# A nanobody against a Microbacterium sigma factor

The starting design is a nanobody (VHH) that lays its three CDR loops across a helical face of its target, a sigma factor from Microbacterium. The target sequence may cover only one domain.

Target: MTTLAPSPRTGEDDPWAGASALLPRVARGDQLAFAELYDLTAGGMFGLLRGMVDDPLRAEKLLEDVFLDVWTRAASFPGRHGSVASWLYGIARRAAARVEPTGSLEDGSAVA

Starting nanobody: QVQLVESGGGSVQAGGSLRLSCAASGYTFSNKTMGWFRQAPGKEREGVAALIRFLGWTYYADSVKGRFTVSLDNAKNTVYLQMNSLKPEDTALYYCAAAPGLLGSVFNPGKYNYWGQGTQVTVSA

This is the structural model for those sequences.
Amino acid sequence: MTTLAPSPRTGEDDPWAGASALLPRVARGDQLAFAELYDLTAGGMFGLLRGMVDDPLRAEKLLEDVFLDVWTRAASFPGRHGSVASWLYGIARRAAARVEPTGSLEDGSAVA
Amino acid sequence: QVQLVESGGGSVQAGGSLRLSCAASGYTFSNKTMGWFRQAPGKEREGVAALIRFLGWTYYADSVKGRFTVSLDNAKNTVYLQMNSLKPEDTALYYCAAAPGLLGSVFNPGKYNYWGQGTQVTVSA
């Protein structure tokens, strides 16, 4: 095997399968790897966040929080035992859960 | 929609300093990356400096490292380019540009979606 990147299990079904090799580089502080990861995934992640919260300004802030978490937590990516999409989705769901409305009228009303 | 307005250009003697400003308005998702470009007469537009807003990461062309500094005032949504130790070779029309993501291509002008009209910098010997 001459490649260091993990092979996709079902061919090219994971839209971010090519990004998994970037995460060890991100964990080592490689800013270019982080930039590539952002460029590959941020549009899709924003779409997911817009589905979790109605306010586009909240979704934008959440996107920034997600990628700050990615930068700090890249070493915890499970590697070939997990998918980049599943890992990023977990970060996104945790970030969305932290953005609760401060009003007392509807606990968790716009946020899952 | 991002609208960019540059200011701060002018004429200065070699060795002098200028500070360019780029006031941005609009949705912040659209301007995650801010870049400064310049174009001298008869030359192609070239990247000078760039900033990734939410990370505070900065990038510089080799020709300006140590002399130019890009910075951000989030409260004013304004990016600055501090230009010190100016040389006649820095004479150009300077543009501010913005993009929603371009972390890996910060000096490729084709990757930027929004552009200001430019501000002239002239450095005399």
């Amino acid at each position: 095997m001459t490649t260091l990147a993990p092979s996709p299990r079902t061919g090219e079904d994971d839209p971010w399968a090519g990004a998994s090799a970037l995460l060890p580089r991100v964990a080592r502080g490689d800013q270019l790897a982080f930039a590539e990861l952002y460029d590959l995934t941020a549009g899709g992640m924003f779409g997911l966040l817009r589905g979790m919260v109605d306010d586009p300004l909240r979704a934008e802030k959440l996107l920034e929080d997600v990628f700050l978490d990615v930068w700090t937590r890249a070493a915890s990516f499970p590697g070939r035992h997990g998918s980049v999409a599943s890992w990023l989705y977990g970060i996104a769901r945790r970030a969305a859960a932290r953005v609760e409305p401060t009003g007392s009228l509807e606990d968790g009303s716009a946020v899952a | 929609q991002v609208q960019l307005v540059e200011s701060g250009g002018g004429s200065v003697q070699a060795g002098g300093s200028l500070r360019l400003s780029c006031a941005a308005s609009g949705y912040t998702f659209s301007n995650k990356t801010m870049g400064w470009f310049r174009q001298a007469p008869g030359k192609e537009r070239e990247g000078v400096a760039a900033l990734i807003r939410f990370l505070g990461w900065t990038y510089y062309a080799d020709s300006v490292k140590g002399r130019f500094t890009v910075s951000l005032d989030n409260a004013k949504n304004t990016v600055y380019l501090q230009m010190n130790s100016l040389k006649p070779e820095d004479t150009a029309l300077y543009y501010c540009a913005a993009a929603p993501g371009l972390l890996g291509s910060v000096f490729n002008p084709g990757k930027y979606n929004y552009w200001g009209q430019g501000t002239q910098v002239t450095v005399s010997a």

Numbering runs sequentially along each chain and follows no antibody scheme. Every structure and outcome here is computed, and no affinity measurement backs any of them.

In CDR1, Tyr27 and Phe29 lean on target Leu57 and Glu60 respectively, and Lys32 forms salt bridges with target Glu60 and Glu64. In CDR2, Phe54, Leu55 and Trp57 cover a largely hydrophobic patch that includes target Phe34, Tyr38, Phe67, Leu68 and Trp71. In CDR3, the backbone of Leu102 hydrogen-bonds to target Asp39.

Each mutant is built from, and compared with, the best design so far, called the parent.

## CDR1 and neighboring CDR2

We begin with K32H, which replaces the lysine paired with target Glu60 and Glu64. Predicted binding is reduced, and the model cannot place the mutant reliably. Histidine is shorter and mostly uncharged at neutral pH, so it probably cannot sustain those salt bridges.

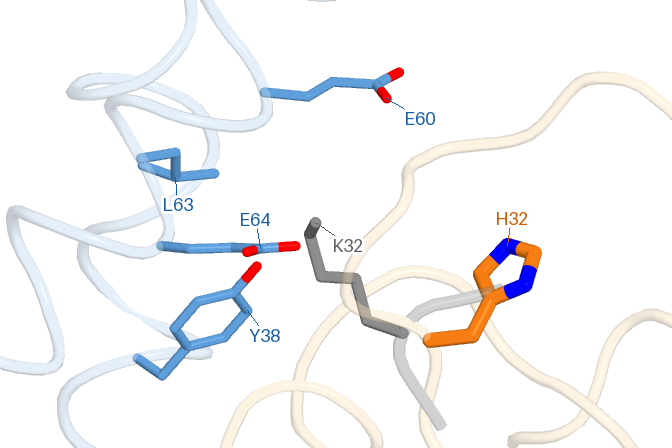
K32H near target Glu60 and Glu64, with the old side chain gray, the new one orange and target residues blue, as in all close-ups. Only one of the repeated predictions is pictured each time, with dashes for its possible hydrogen bonds; the text follows the consensus of the predictions, so the two can differ.

The next mutant combines F29M and L55I. Phe29 rests against target Glu60, and Leu55 against target Phe34. Predicted affinity increases, and this becomes the parent. Met29 reaches target Phe46 and Leu63 as well as Glu60, Ile55 adds target Leu68 and Trp71, and binder Phe54 now touches target Phe34. Flexible methionine and branched isoleucine may fit these hydrophobic surfaces more closely, but their separate contributions are unknown.

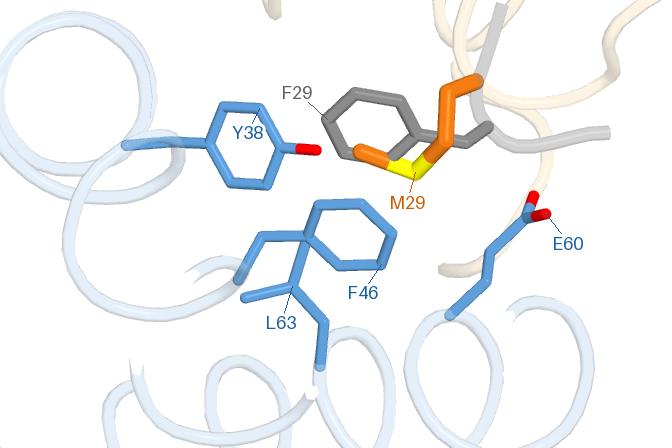
F29M beside target Phe46, Glu60 and Leu63.

## The later part of CDR3

K111R exchanges one positive side chain for another at a position with no lasting target contact. The calculation favors it, and it is carried forward. Arg111 also stays clear of the target, so the contacts do not explain the gain.

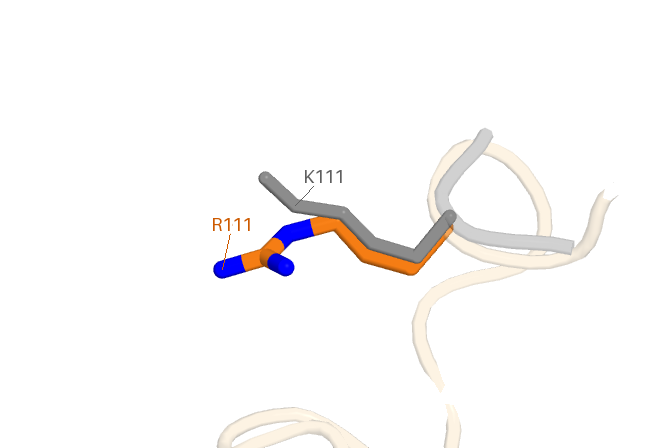
K111R, with no target residue close enough to draw.

N108D puts a negative charge on another residue that stands apart from the target. This swap is expected to hurt, and Asn108 stays. Aspartate makes no lasting contact either. Distant repulsion from the acidic target face is possible, but the contacts offer no explanation.

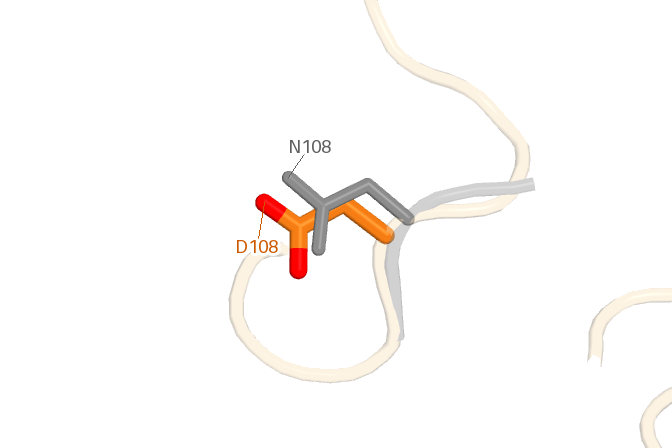
N108D, with no target residue near enough to show.

## CDR2 and the loops on either side

F54I and Y59G arrive together. Phe54 sits among target Phe34, Tyr38, Glu64, Phe67 and Leu68, while Tyr59 in this parent hydrogen-bonds to target Gln31. Predicted affinity decreases sharply, and no dependable complex emerges. Losing either the broad ring or the hydrogen bond could be responsible.

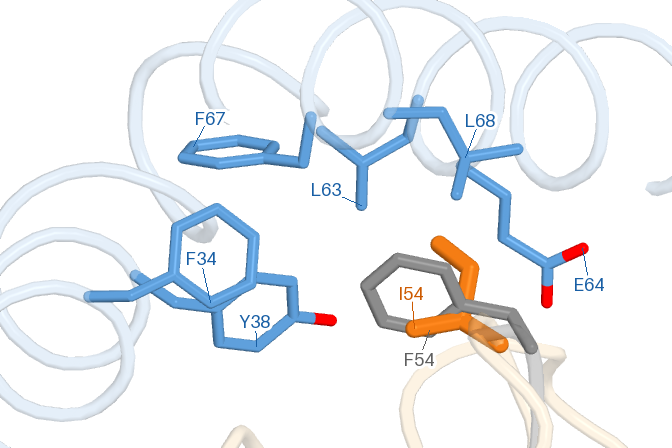
F54I, overlaid on the parent's pose, among target Phe34, Tyr38, Phe67 and Leu68.

Another pair, F54R and L102N, changes the same phenylalanine along with Leu102, which now lies against target Phe34, Ala35 and Tyr38 while its backbone bonds to Asp39. The calculation strongly disfavors the pair and leaves the binding mode uncertain. Both swaps bring polar groups to hydrophobic surfaces, a likely cost that cannot be divided between them.

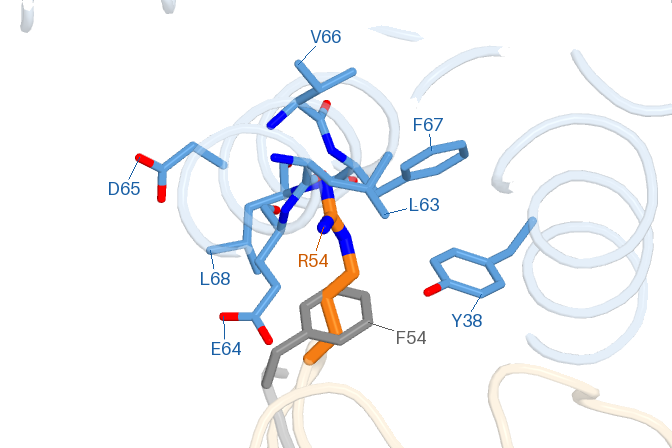
F54R, overlaid on the parent's pose, near target Tyr38, Glu64, Phe67 and Leu68.

I55L with L102A restores the original leucine where Ile55 meets target Phe34, Leu68 and Trp71, and shortens the side chain beside target Ala35 and Tyr38. Predicted binding is greatly reduced, with no trustworthy placement. The starting design docks with Leu55, which casts suspicion on Ala102, though this mutant does not isolate it.

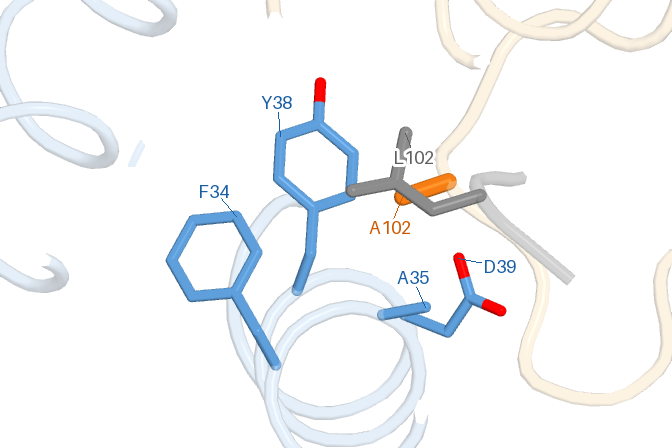
L102A beside target Phe34, Ala35, Tyr38 and Asp39.

Y59A alone trims the tyrosine bonded to target Gln31. It is expected to hurt badly, and the model finds no settled position for the nanobody. Alanine probably can neither reach Gln31 nor replace the hydrogen bond.

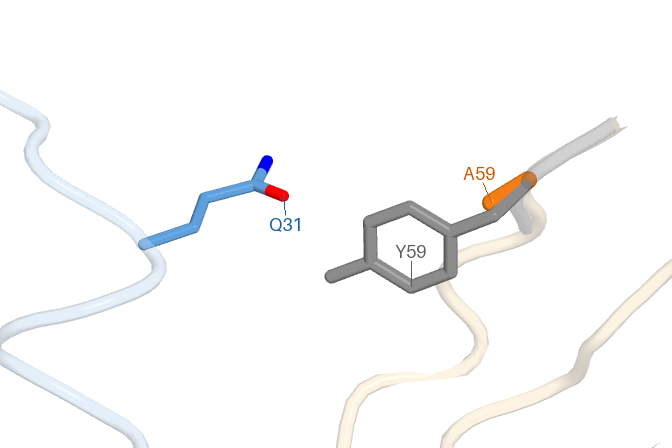
Y59A, overlaid on the parent's pose, near target Gln31.

F54K, also alone, puts lysine in place of the ring lying between target Tyr38, Glu64 and Phe67. Predicted affinity falls steeply, and the docking becomes unreliable. Lysine might in principle pair with Glu64, but that apparently cannot repay the loss of a flat, nonpolar surface in an aromatic patch.

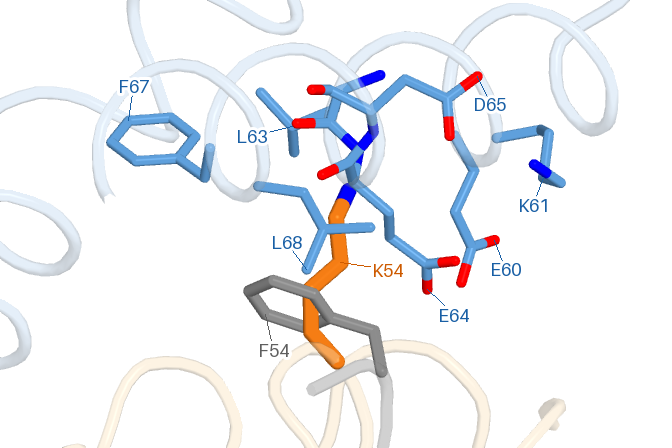
F54K, overlaid on the parent's pose, near target Glu64, Phe67 and Leu68.

M29I and F54D alter both the methionine touching target Phe46, Glu60 and Leu63 and the same CDR2 ring. This mutant is heavily disfavored by the calculation, which yields no clear binding mode. Aspartate would bring negative charge close to target Glu64 and the hydrophobic patch, and isoleucine may lack methionine's reach. Either could contribute.

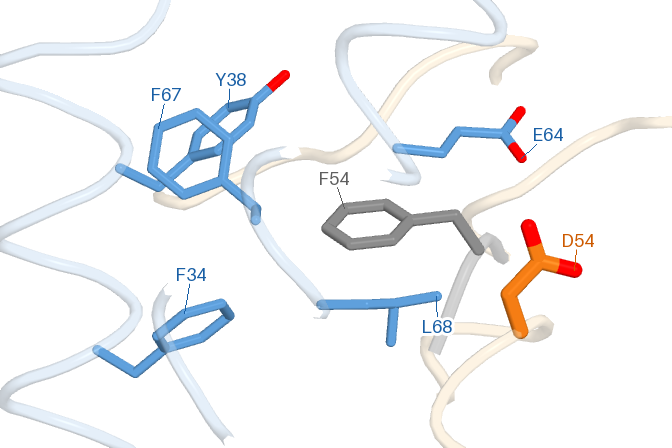
F54D among target Phe34, Tyr38, Glu64, Phe67 and Leu68.

In CDR1, T28D replaces a threonine that hydrogen-bonds to target Glu60 in the parent. Predicted binding is much reduced, and the complex is poorly defined. The likely reason is that a hydrogen-bond donor gives way to a carboxylate that repels the glutamate.

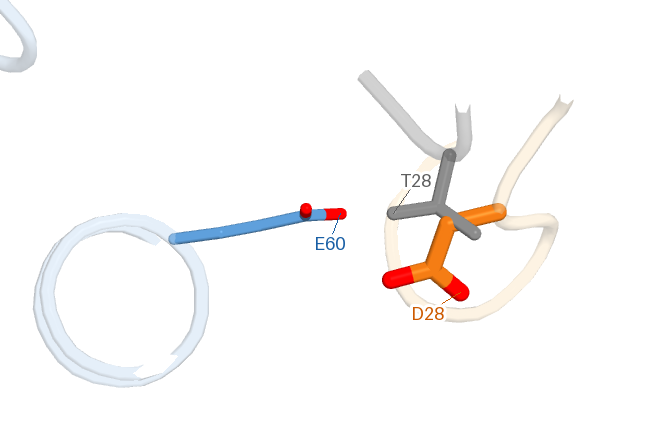
T28D, overlaid on the parent's pose, beside target Glu60.

## CDR3 around target Asp39

G101H adds a side chain where glycine only grazes target Asp39. Predicted affinity decreases greatly. His101 meets target Tyr38, and binder Leu103 gains contact with target Phe34, Ala35 and Tyr38. However, Thr28 loses its bond to target Glu60, and Met29 leaves target Phe46 and Glu60. The added bulk seems to pull CDR1 out of place, so new contacts in one loop can come at another's expense.

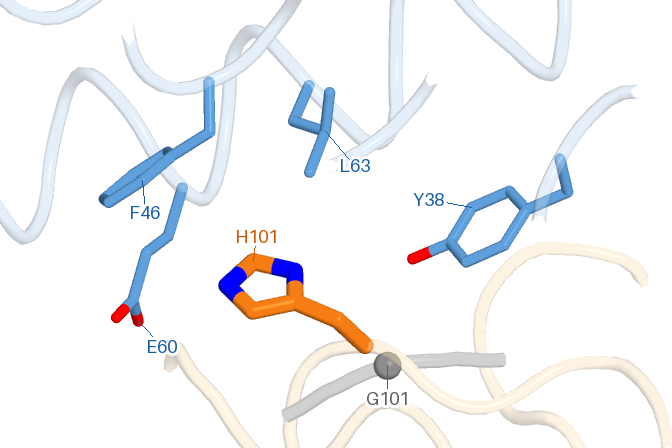
G101H near target Tyr38, Phe46, Glu60 and Leu63, with the parent overlaid on the mutant's pose.

V106A shrinks a residue that has no persistent target contact. Predicted binding is improved, and the mutant becomes the parent. Ala106 makes no persistent contact itself, but binder Leu103 now settles against target Ala35, Glu36 and Asp39. The smaller side chain may let the loop bring Leu103 closer.

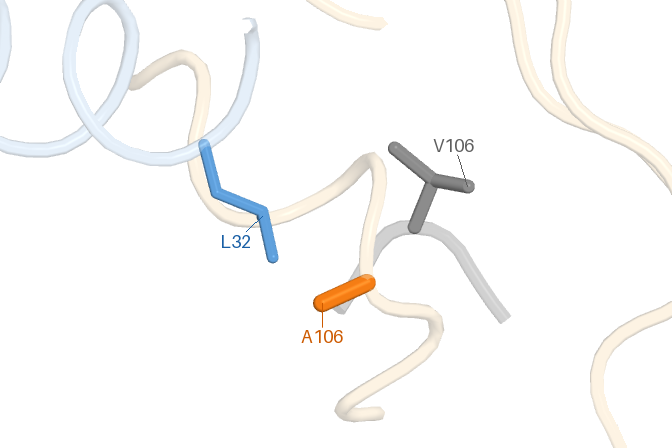
V106A near target Leu32.

Next door, S105N enlarges a serine that is also out of regular contact with the target. The swap is expected to hurt considerably. Asn105 gains no partner, while Leu103 loses its contacts with target Ala35 and Glu36 and a backbone hydrogen bond to Asp39. Serine probably helps maintain the loop shape that presents Leu103.

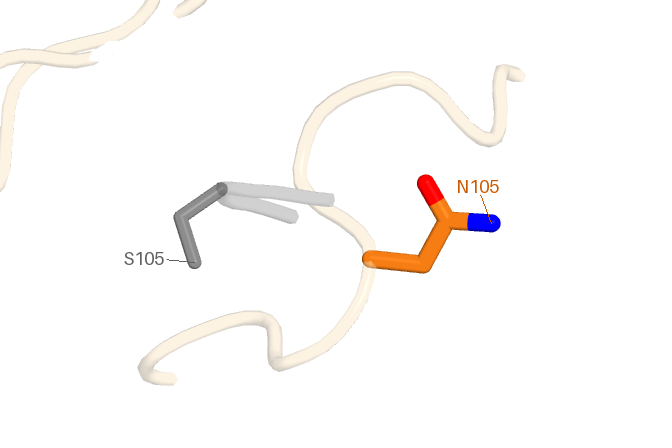
S105N, with the parent overlaid on the mutant's pose and no target residue close enough to draw.

M29L and L102K change the methionine beside target Phe46, Glu60 and Leu63 and the leucine beside target Phe34, Ala35, Tyr38 and Asp39. The calculation strongly disfavors this combination. The nanobody shifts, and neither new residue holds onto the target. Tyr59 loses its bond to target Gln31, and Leu103 parts from target Glu36 and Asp39. Disturbing hydrophobic contacts in both loops may unseat the binder, but neither swap can be singled out.

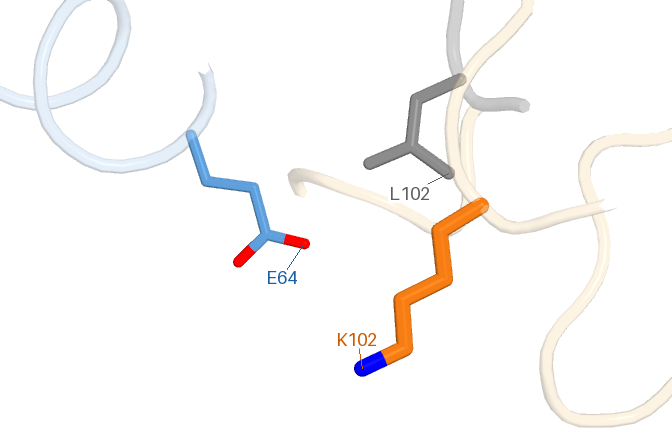
L102K near target Glu64, with the parent overlaid on the mutant's pose.

G101V returns to the glycine, which now lightly brushes target Tyr38 and Asp39. Predicted binding is severely reduced, and no reliable arrangement is found. Taken with histidine, valine suggests that this position has little room for a side chain or needs glycine's backbone freedom.

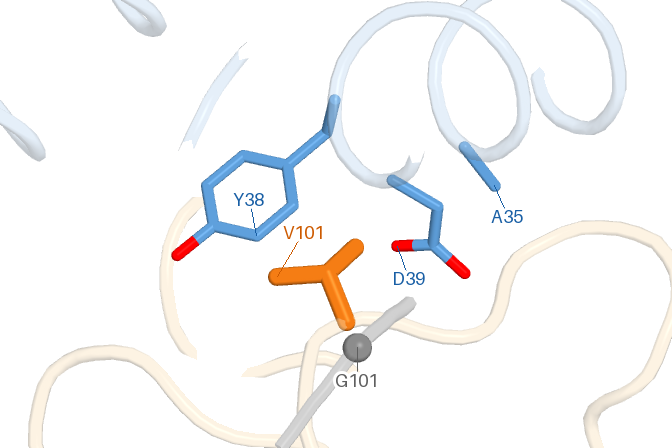
G101V, overlaid on the parent's pose, near target Ala35, Tyr38 and Asp39.

## CDR2 around target Gln31

W57L replaces the tryptophan spanning target Gln31, Phe34 and Trp71. Predicted affinity drops a long way, and the nanobody's position is left in doubt. Leucine is hydrophobic too, but probably cannot cover the surface that the broad indole ring does.

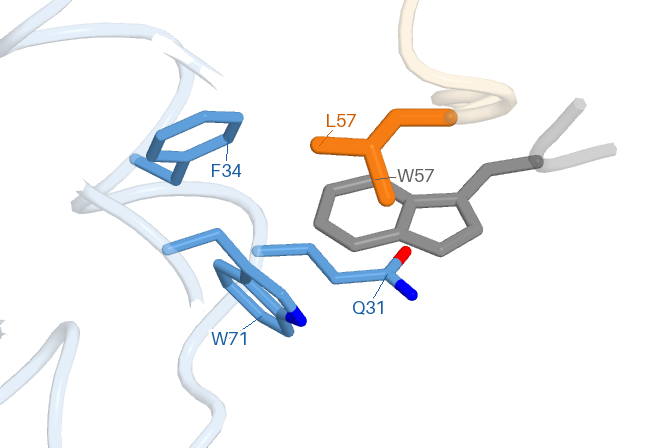
W57L beside target Gln31, Phe34 and Trp71.

W57F keeps a ring at that site and is paired with L102A, which shortens the leucine against target Phe34, Ala35 and Tyr38. Together they are expected to hurt greatly, and the model offers no convincing complex. Both remove nonpolar surface around target Phe34, so we cannot tell whether Phe57 alone would serve.

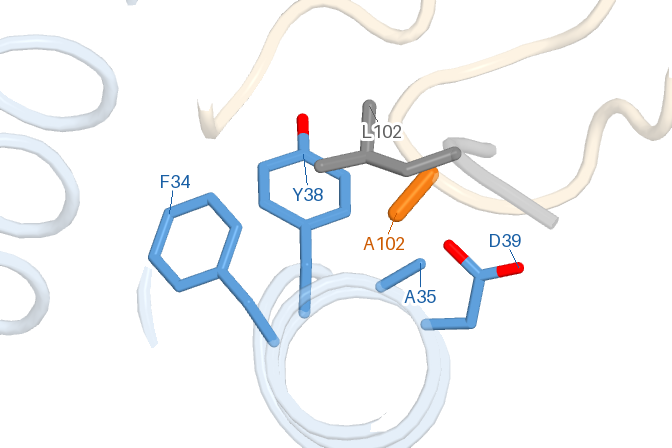
L102A, overlaid on the parent's pose, near target Phe34, Ala35, Tyr38 and Asp39.

Y59F removes only the hydroxyl from the tyrosine that rests against target Gln31 and hydrogen-bonds to it. Predicted binding is sharply reduced, again without a dependable placement. Phenylalanine keeps the ring yet fares poorly, as alanine does, so the hydrogen bond appears to be the key feature.

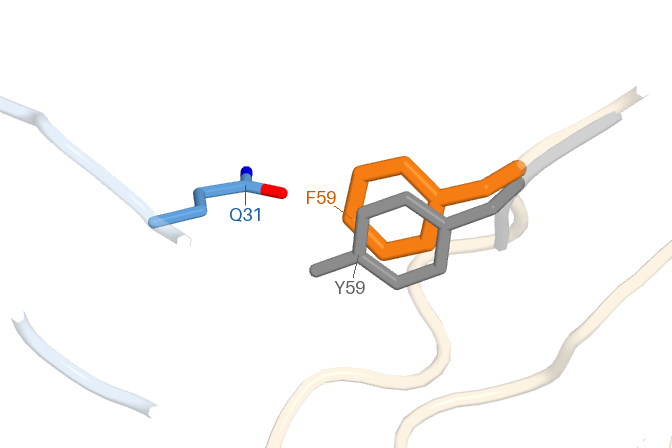
Y59F, overlaid on the parent's pose, beside target Gln31.

## What this target wants from a binder

The best design carries F29M, L55I, V106A and K111R. Its predicted binding is much improved over the start, and its interface is modelled with confidence.

Final nanobody: QVQLVESGGGSVQAGGSLRLSCAASGYTMSNKTMGWFRQAPGKEREGVAALIRFIGWTYYADSVKGRFTVSLDNAKNTVYLQMNSLKPEDTALYYCAAAPGLLGSAFNPGRYNYWGQGTQVTVSA

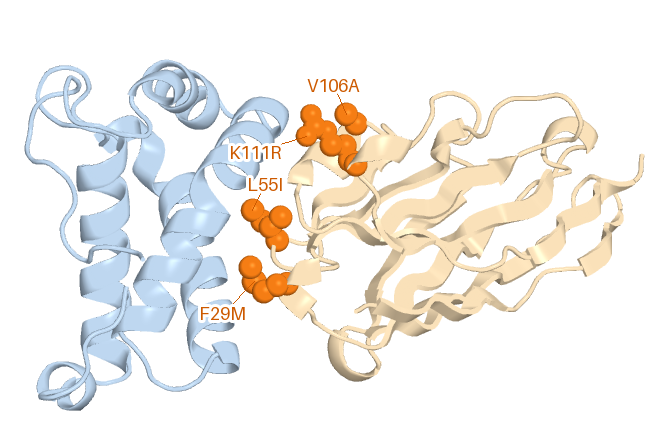
The final complex, with the target pale blue, the binder pale orange and side chains that differ from the start as orange spheres.

The predictions favor broad hydrophobic coverage of target Phe34, Tyr38, Phe67, Leu68 and Trp71, supplied by aromatic Phe54 and Trp57 with aliphatic Ile55 and Leu102. Binder Met29 extends that coverage to target Phe46 and Leu63. The evidence for positions 29, 55 and 102 comes only from paired swaps.

Around this patch, the calculations favor matched polar partners: positive Lys32 for target Glu60 and Glu64, the Thr28 hydroxyl for Glu60, and the Tyr59 hydroxyl for Gln31. The backbones of Leu102 and Leu103 bond to target Asp39, and small residues nearby (Gly101, Ser105 and Ala106) appear to let CDR3 sit closely. Arginine is preferred to lysine at 111, for reasons the contacts do not reveal.

The predictions argue against shrinking or charging the hydrophobic contact residues, placing an acid at 28 or 108, giving up the charge at 32 or the hydroxyl at 59, and adding bulk at 101 or 105.